Q: The target is the KIB1-4 beta-propeller domain-containing protein from Triticum turgidum subsp. durum.

Target sequence: MLLANVFSGCTYDGDDDRCFLVGLDGHMLLVFRKRTSIFPGVLRFDTVTRQLVPMWSIGRFAIFVGHRRCVAVDADKFPGIEPNCVYFTRHLDRSARIWKYNFNLIQVISEDVDFLEHDDQFVLVADRPFTIIHLLSSYIINMPDSQLPF

Starting minibinder: SDDDFVDLQDLDPKTRELFKEMLEALFENAGSDVELDFDEMFASEEARFSFYFAYDDDGNEQLVIRFTDDGDTYYYLYVNADGTVEFDVEN

This is the structural model for those sequences.
Amino acid sequence: MLLANVFSGCTYDGDDDRCFLVGLDGHMLLVFRKRTSIFPGVLRFDTVTRQLVPMWSIGRFAIFVGHRRCVAVDADKFPGIEPNCVYFTRHLDRSARIWKYNFNLIQVISEDVDFLEHDDQFVLVADRPFTIIHLLSSYIINMPDSQLPF
Amino acid sequence: SDDDFVDLQDLDPKTRELFKEMLEALFENAGSDVELDFDEMFASEEARFSFYFAYDDDGNEQLVIRFTDDGDTYYYLYVNADGTVEFDVEN
Repeated sequence: MLLANVFSGCTYDGDDDRCFLVGLDGHMLLVFRKRTSIFPGVLRFDTVTRQLVPMWSIGRFAIFVGHRRCVAVDADKFPGIEPNCVYFTRHLDRSARIWKYNFNLIQVISEDVDFLEHDDQFVLVADRPFTIIHLLSSYIINMPDSQLPF
Repeated sequence: SDDDFVDLQDLDPKTRELFKEMLEALFENAGSDVELDFDEMFASEEARFSFYFAYDDDGNEQLVIRFTDDGDTYYYLYVNADGTVEFDVEN
């Protein structure tokens, strides 16, 4: 069973930047990916200081952020998803790769999840059976009418 | 582009309420003389928003929150790294 406190995407006009509004644990988060940065970003609205502040941890959650969609999941519910991480896409061209930012390590590494563009969709390059990472990655990288894996 | 906007109605009610509270706080921080009724604005079926990054005259990056409740008047909140906020409106 997936616990996702999700929504909603918004994008920067004309650029490959992506920014999403995510409600998580009663907090308002802004999750973004900028073309000029190799790291994804997470801001939280702090109700005490009334300011948007950077987040250095998302705890047991993992966030998947792609071109059109952003999903937060409780990693404790899904073996194979690493907590306190952001899984994200960078530049989308004829191919795409999923990267993982780990808040604990302050490090971005490749997840070895790759897609190739085919007929205006990104098709996963992997052998079955598919992992939850494969399915969530497919969901966030493609058009909004793509089905969730669950 | 118009495809960059998110319809406010696509947000679940809890996230929408949190977003409204955030916008109210940021608008208050901007110190504008303009009066806005966020309850009325958020009740509109045409309400939609977007985020983007822009640069001020000194080259400092700002997060811009762009909001409209009617598709004709657009509200802008410019959030600076130091936490200060600026407000503008366009028709």

A: All structures and binding outcomes here are computed predictions, not measurements.

Q: Round one changes the binder with F19→D. What's the predicted binding outcome?

A: A large reduction. F19, in the binder's first helix, rests against target L21, and with aspartate the complex can't be placed reliably. A charge is probably costly against that greasy side chain. The starting design stays.

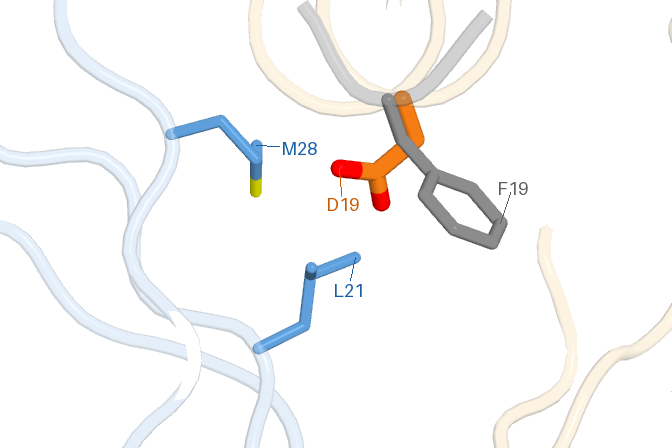
F19→D overlaid on the earlier pose by target L21 and M28, with the old side chain gray, the new one orange and target residues blue. Here and below, any dashes link polar atoms that lie close in one sampled model; a bond that most other predictions lack is treated as absent in the text.

Q: Would you keep M22→L or drop it?

A: Keep it; predicted binding improves. In the same helix, methionine touches target L30 and F45, while leucine meets M28, F45 and L52. The binder shifts, bringing its E21 against target F45 but losing N29's hydrogen bond to the target R50 backbone. Branched leucine may fit this hydrophobic patch better.

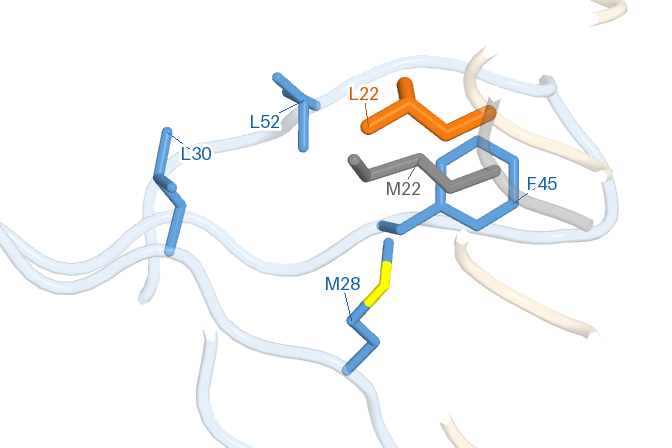
M22→L with target M28, L30, F45 and L52.

Q: Is E21→M/F53→L a stronger binder than the best design so far?

A: No, it is predicted to be weaker, so it is dropped. Binder M21 keeps target F45 and adds T47, while L53, on the first strand, still meets target F32 and K34. The pose moves, and binder L63 trades target L30 for F32. These contacts don't clearly explain the loss.

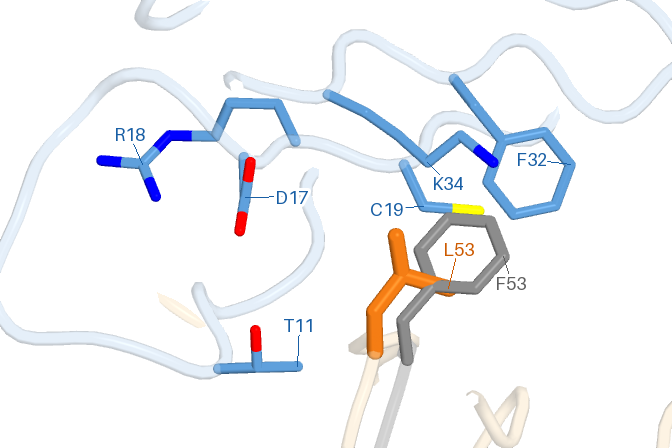
F53→L with target D17, C19, F32 and K34.

Q: Pick the word for V6→K/L63→T: stronger or weaker?

A: Weaker, by a wide predicted margin. The binder's loop valine has no lasting contact; lysine reaches target S8 but sits near the like charge of R68. On the second strand, threonine gives up leucine's contact with target L30. Repulsion, lost hydrophobic packing or both could be responsible, and neither change stays.

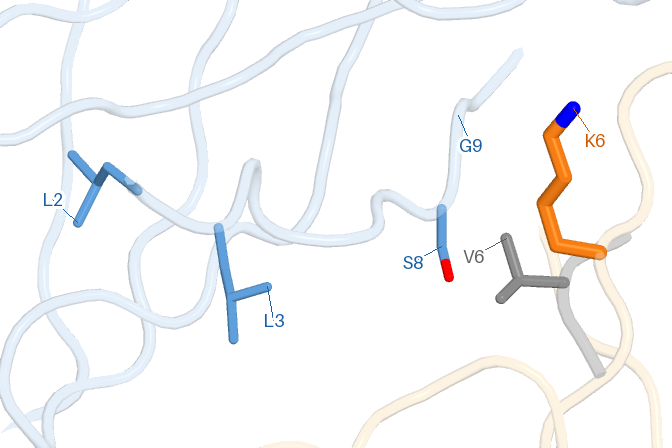
V6→K with target L2, L3, S8 and G9.

Q: Is L18→Q/F51→I a gain or a loss for binding?

A: A predicted gain, making this the best design so far. Glutamine keeps the helix leucine's contacts with target H27 and M28, adds F45 and T47, and hydrogen-bonds to the backbone of G26 and M28, which leucine's side chain cannot do. On the first strand, I51 retains target C19, L21 and L30. The new bonds plausibly help, though the changes share the credit.

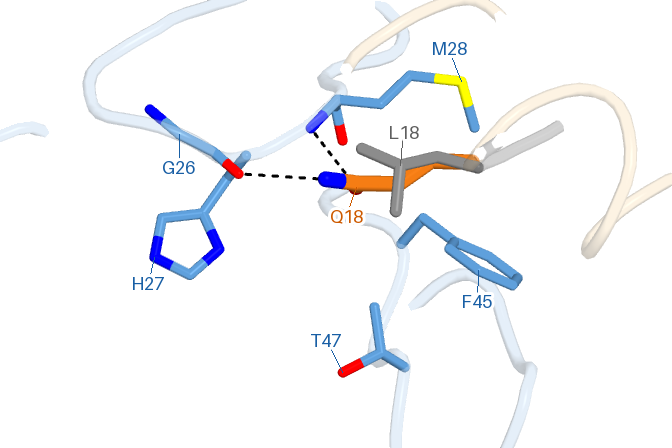
L18→Q with target G26, H27, M28, F45 and T47.

Q: What outcome is expected from Q18→S/E24→Q?

A: A reduction in predicted binding, so both are set aside. Serine touches only target M28 and seems too short to make glutamine's backbone bonds. Binder position 24 just grazes target R50 either way. As the pose shifts, binder I51 and L63 also leave target L30.

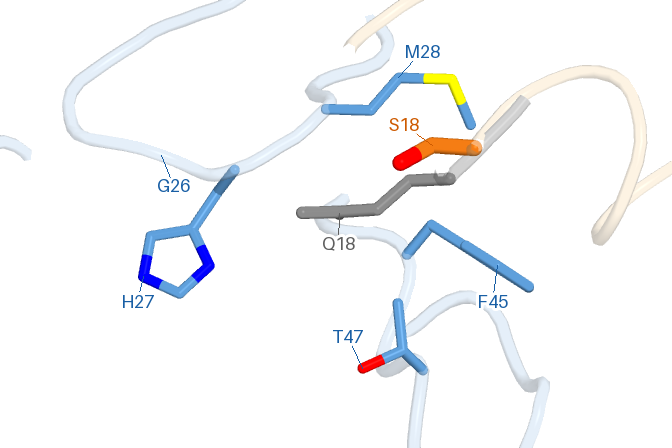
Q18→S with target G26, H27, M28, F45 and T47.

Q: Keep K14→R or drop it?

A: Either way; predicted binding hardly moves. Both long, positive side chains lie against target G26 from the binder's helix, with no salt bridge. Lysine stays.

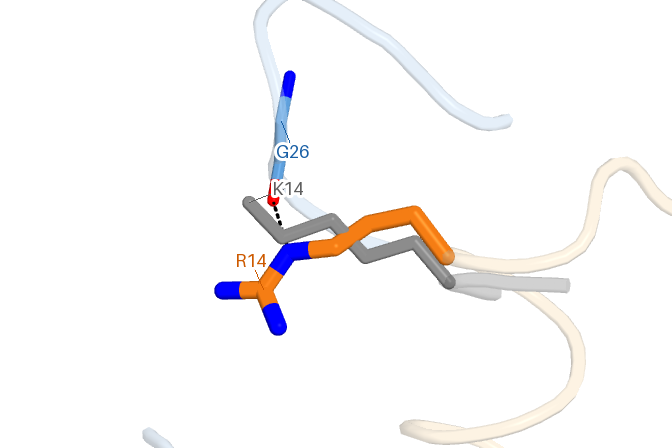
K14→R with target G26.

Q: Does T15→Y/Q18→M bind more strongly than the best design so far?

A: No, the prediction is weaker, and the pair is discarded. Tyrosine extends helix position 15's reach from target M28 to F7 and G23. Methionine, however, loses glutamine's hydrogen bonds and keeps only target M28. The bulky ring may also displace the helix, since binder L11 leaves target L21.

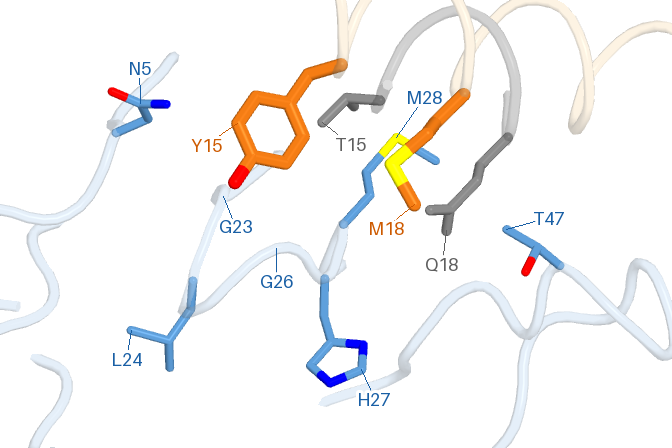
T15→Y/Q18→M with target G23, G26, H27, M28 and T47.

Q: Stronger or weaker for D4→N/L63→F?

A: Much weaker in the prediction, so neither is kept. The binder's loop aspartate forms a salt bridge with target R18, which neutral asparagine loses. F63 keeps target L30 and adds L52, but might be too bulky. The pairing leaves the cause open.

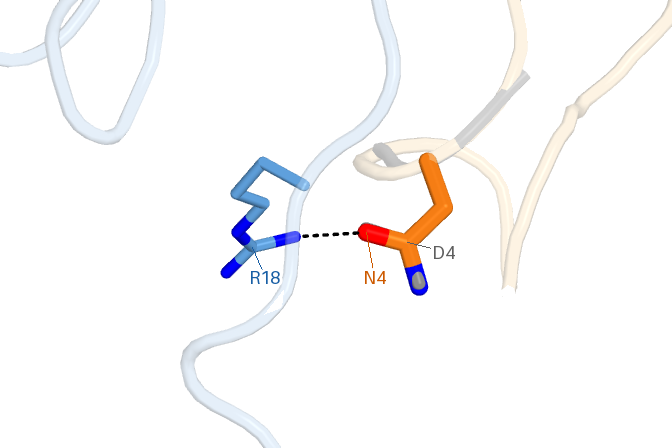
D4→N with target R18.

Q: Do you read E28→Q/F53→D as a gain or a loss?

A: A large predicted loss, with no dependable binding arrangement, so both go. Binder E28 forms a salt bridge from the helix to target R50, and F53 covers target D17, C19, F32 and K34. Neutralizing the first and putting an acid beside hydrophobic residues and another acid could each hurt.

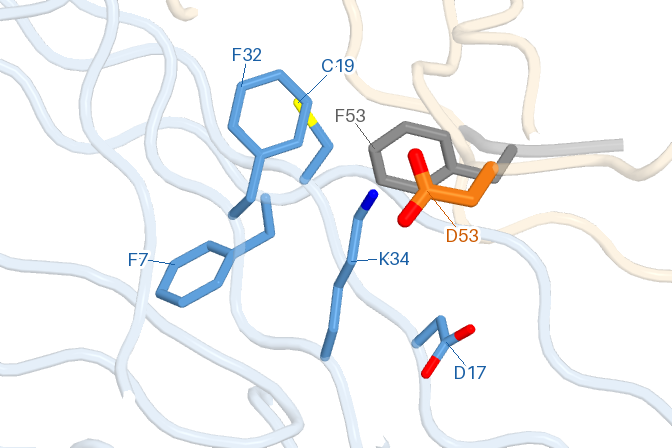
F53→D with target F7, D17, C19, F32 and K34.

Q: What does D82→E do to binding?

A: No meaningful shift is predicted. This binder loop aspartate has no stable partner, and the longer glutamate merely brushes target M1. Aspartate remains.

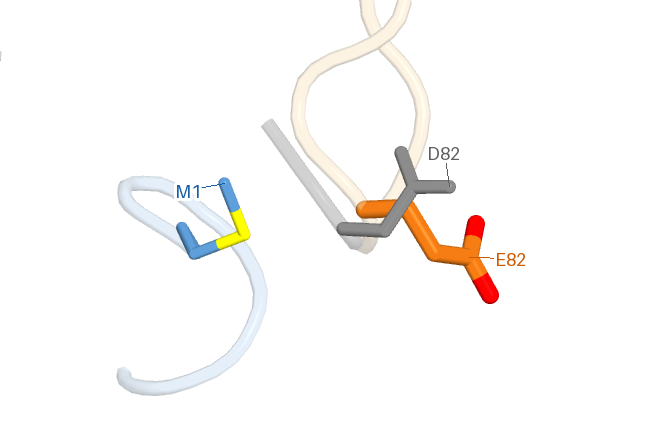
D82→E with target M1.

Q: Would you keep T15→V/F49→Y?

A: Keep it; modelled binding improves. Valine meets target M28 as threonine does, and tyrosine, on the first strand, meets target L21 as phenylalanine does. Elsewhere, binder Y55 gains target T11 and binder A81 gains target F7. Swapping threonine's hydroxyl for a methyl may suit the methionine, but neither change appears alone.

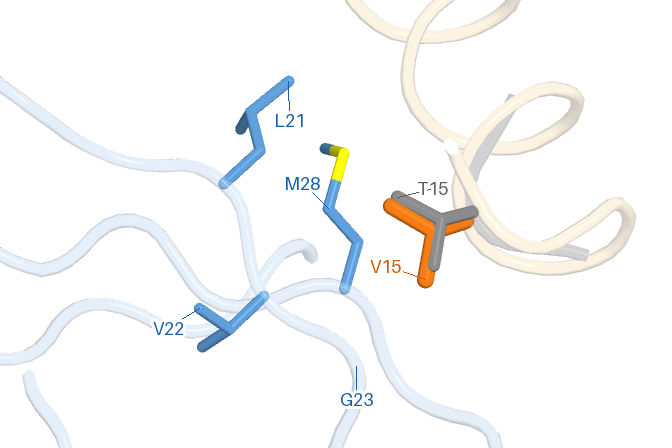
T15→V with target L21, V22, G23 and M28.

Q: Is L22→Q/G83→Y stronger than the best design so far?

A: No, it is predicted to be far weaker and is dropped. Binder position 22 abandons target M28, F45 and L52 for F130 and L135. On the fourth strand, glycine skims target M1, whereas tyrosine meets I132. The binder has moved, perhaps because a polar amide suits the original hydrophobic patch poorly.

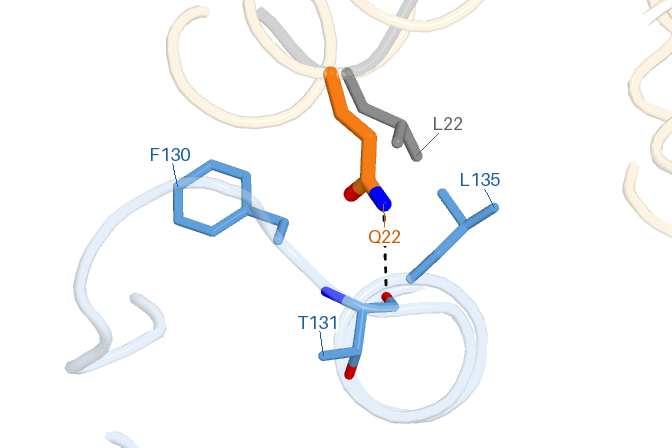
L22→Q with target F130, T131 and L135, the old binder overlaid on the new pose.

Q: Which word fits F19→D/N80→V, stronger or weaker?

A: Weaker, and greatly so in the prediction, which yields no trustworthy pose. Binder F19 now lies on both target L21 and M28, while N80, on the third strand, only grazes target F7. Round one suggests the aspartate is enough to explain this. Neither change stays.

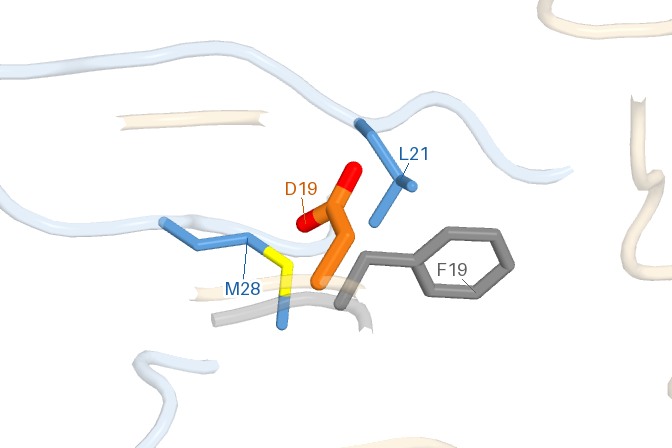
F19→D overlaid on the earlier pose by target L21 and M28.

Q: Gain or loss for F5→Y/K14→R?

A: Seemingly neither; the prediction is a wash. Neither ring at binder loop position 5 holds a contact. Arginine sits more fully against target G26 than lysine, to no apparent benefit, so the design is unchanged.

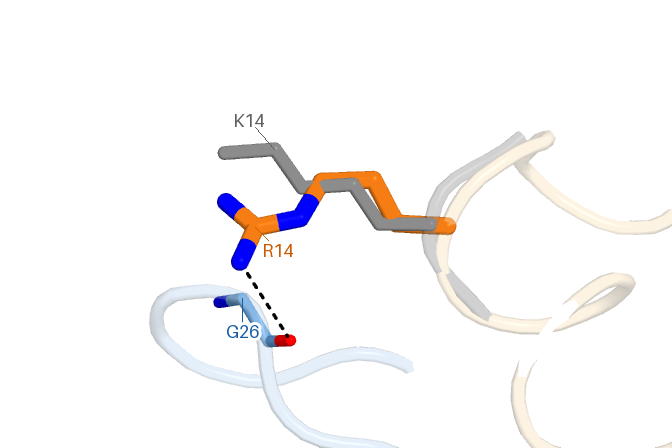
K14→R with target G26.

Q: What's the binding outcome of Q18→I/I51→L?

A: A large predicted reduction, so both are rejected. Isoleucine keeps target H27, M28, F45 and T47 but lacks glutamine's hydrogen bonds. Binder L51 trades target L30 for F20 and loses its backbone bond to C19, while binder F53 loses its backbone bond to target D17. Both the helix's grip and the strand pairing appear to suffer.

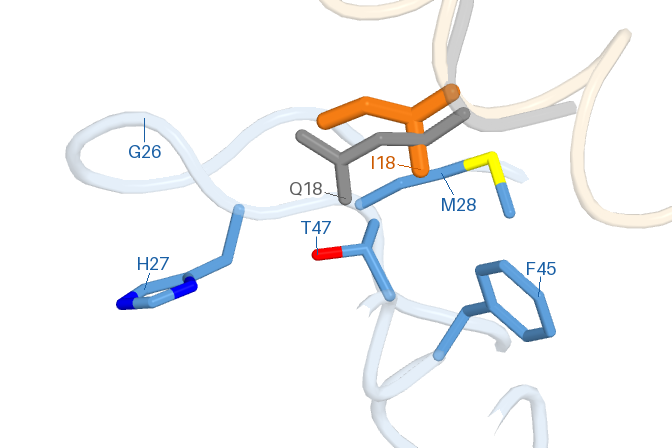
Q18→I with target G26, H27, M28, F45 and T47.

Q: Keep or drop Y55→F/Q62→S?

A: Either would do; expected binding is about level, and the best design so far stands. On the binder's first strand, phenylalanine adds target C10 and Y12 to tyrosine's contact with T11. On the second, position 62 scarcely reaches target F7 either way. More contacts need not mean a better prediction.

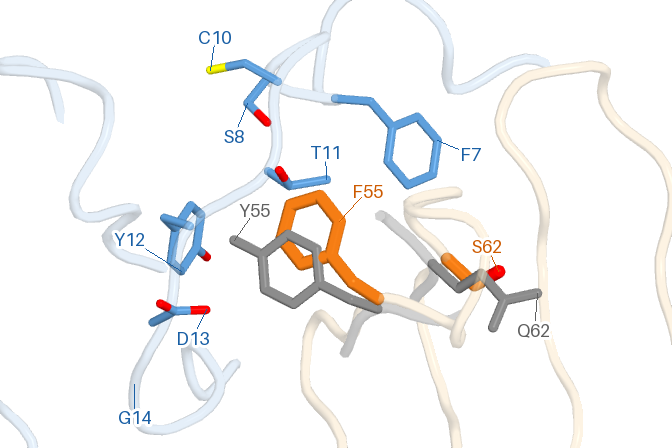
Y55→F/Q62→S with target F7, C10, T11 and Y12.

Q: Is D4→G/G83→I a stronger binder than the best design so far?

A: No, it is predicted to be equivalent and isn't adopted. Glycine loses D4's salt bridges to target R18 and R68, only skimming Y12 and R18, and binder I83 finds no lasting partner. The pose adjusts, bringing binder E61 against target K34. Those bridges seem dispensable here, which cautions against blaming round nine on D4→N alone.

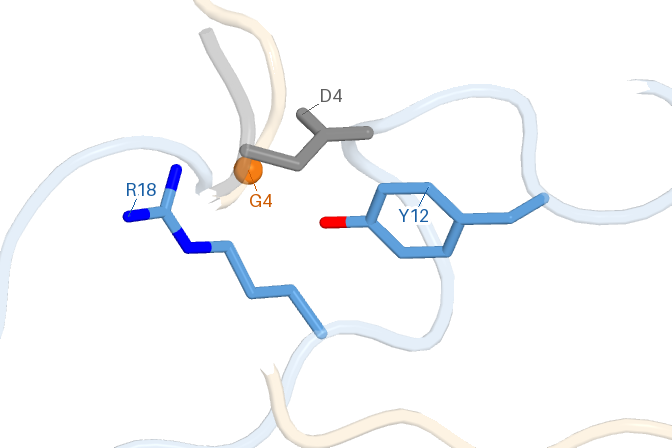
D4→G with target Y12 and R18, the old binder overlaid on the new pose.

Q: Which design is best overall?

A: The one from round twelve, carrying T15→V/L18→Q/M22→L/F49→Y/F51→I. It is predicted to bind far better than the start, with a confidently modelled interface.

Final sequence: SDDDFVDLQDLDPKVREQFKELLEALFENAGSDVELDFDEMFASEEARYSIYFAYDDDGNEQLVIRFTDDGDTYYYLYVNADGTVEFDVEN

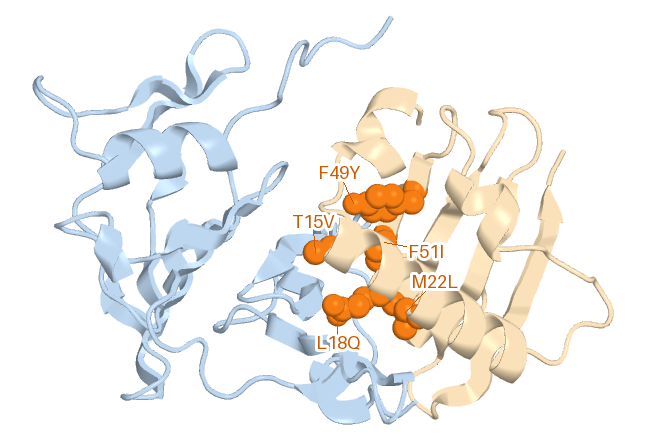
The final complex, target pale blue and binder pale orange, with side chains that differ from the start as orange spheres.

Q: What does this target want from a binder?

A: The predictions favor a helix that lays hydrophobic side chains over target L21, M28, F45 and L52: phenylalanine at binder position 19, leucine at 22 and perhaps a small valine at 15. At 18 they favor glutamine, long and polar enough to bond to the backbone of target G26 and M28.

Along the binder's first strand, they favor an aromatic ring at 49 against target L21, isoleucine at 51 against C19, L21 and L30, and phenylalanine at 53 near F32, with backbone bonds to target C19 and D17. Binder E28 and E61 pair with target R50 and K34, though their individual value is unproven. Binder positions 5, 14, 55 and 82 tolerate conservative swaps.

The clearest thing to avoid is aspartate at binder position 19. Evidence from paired changes also argues against polar residues at 22 or 53, lysine at 6 near target R68, replacing L63, and giving up Q18's hydrogen bonds.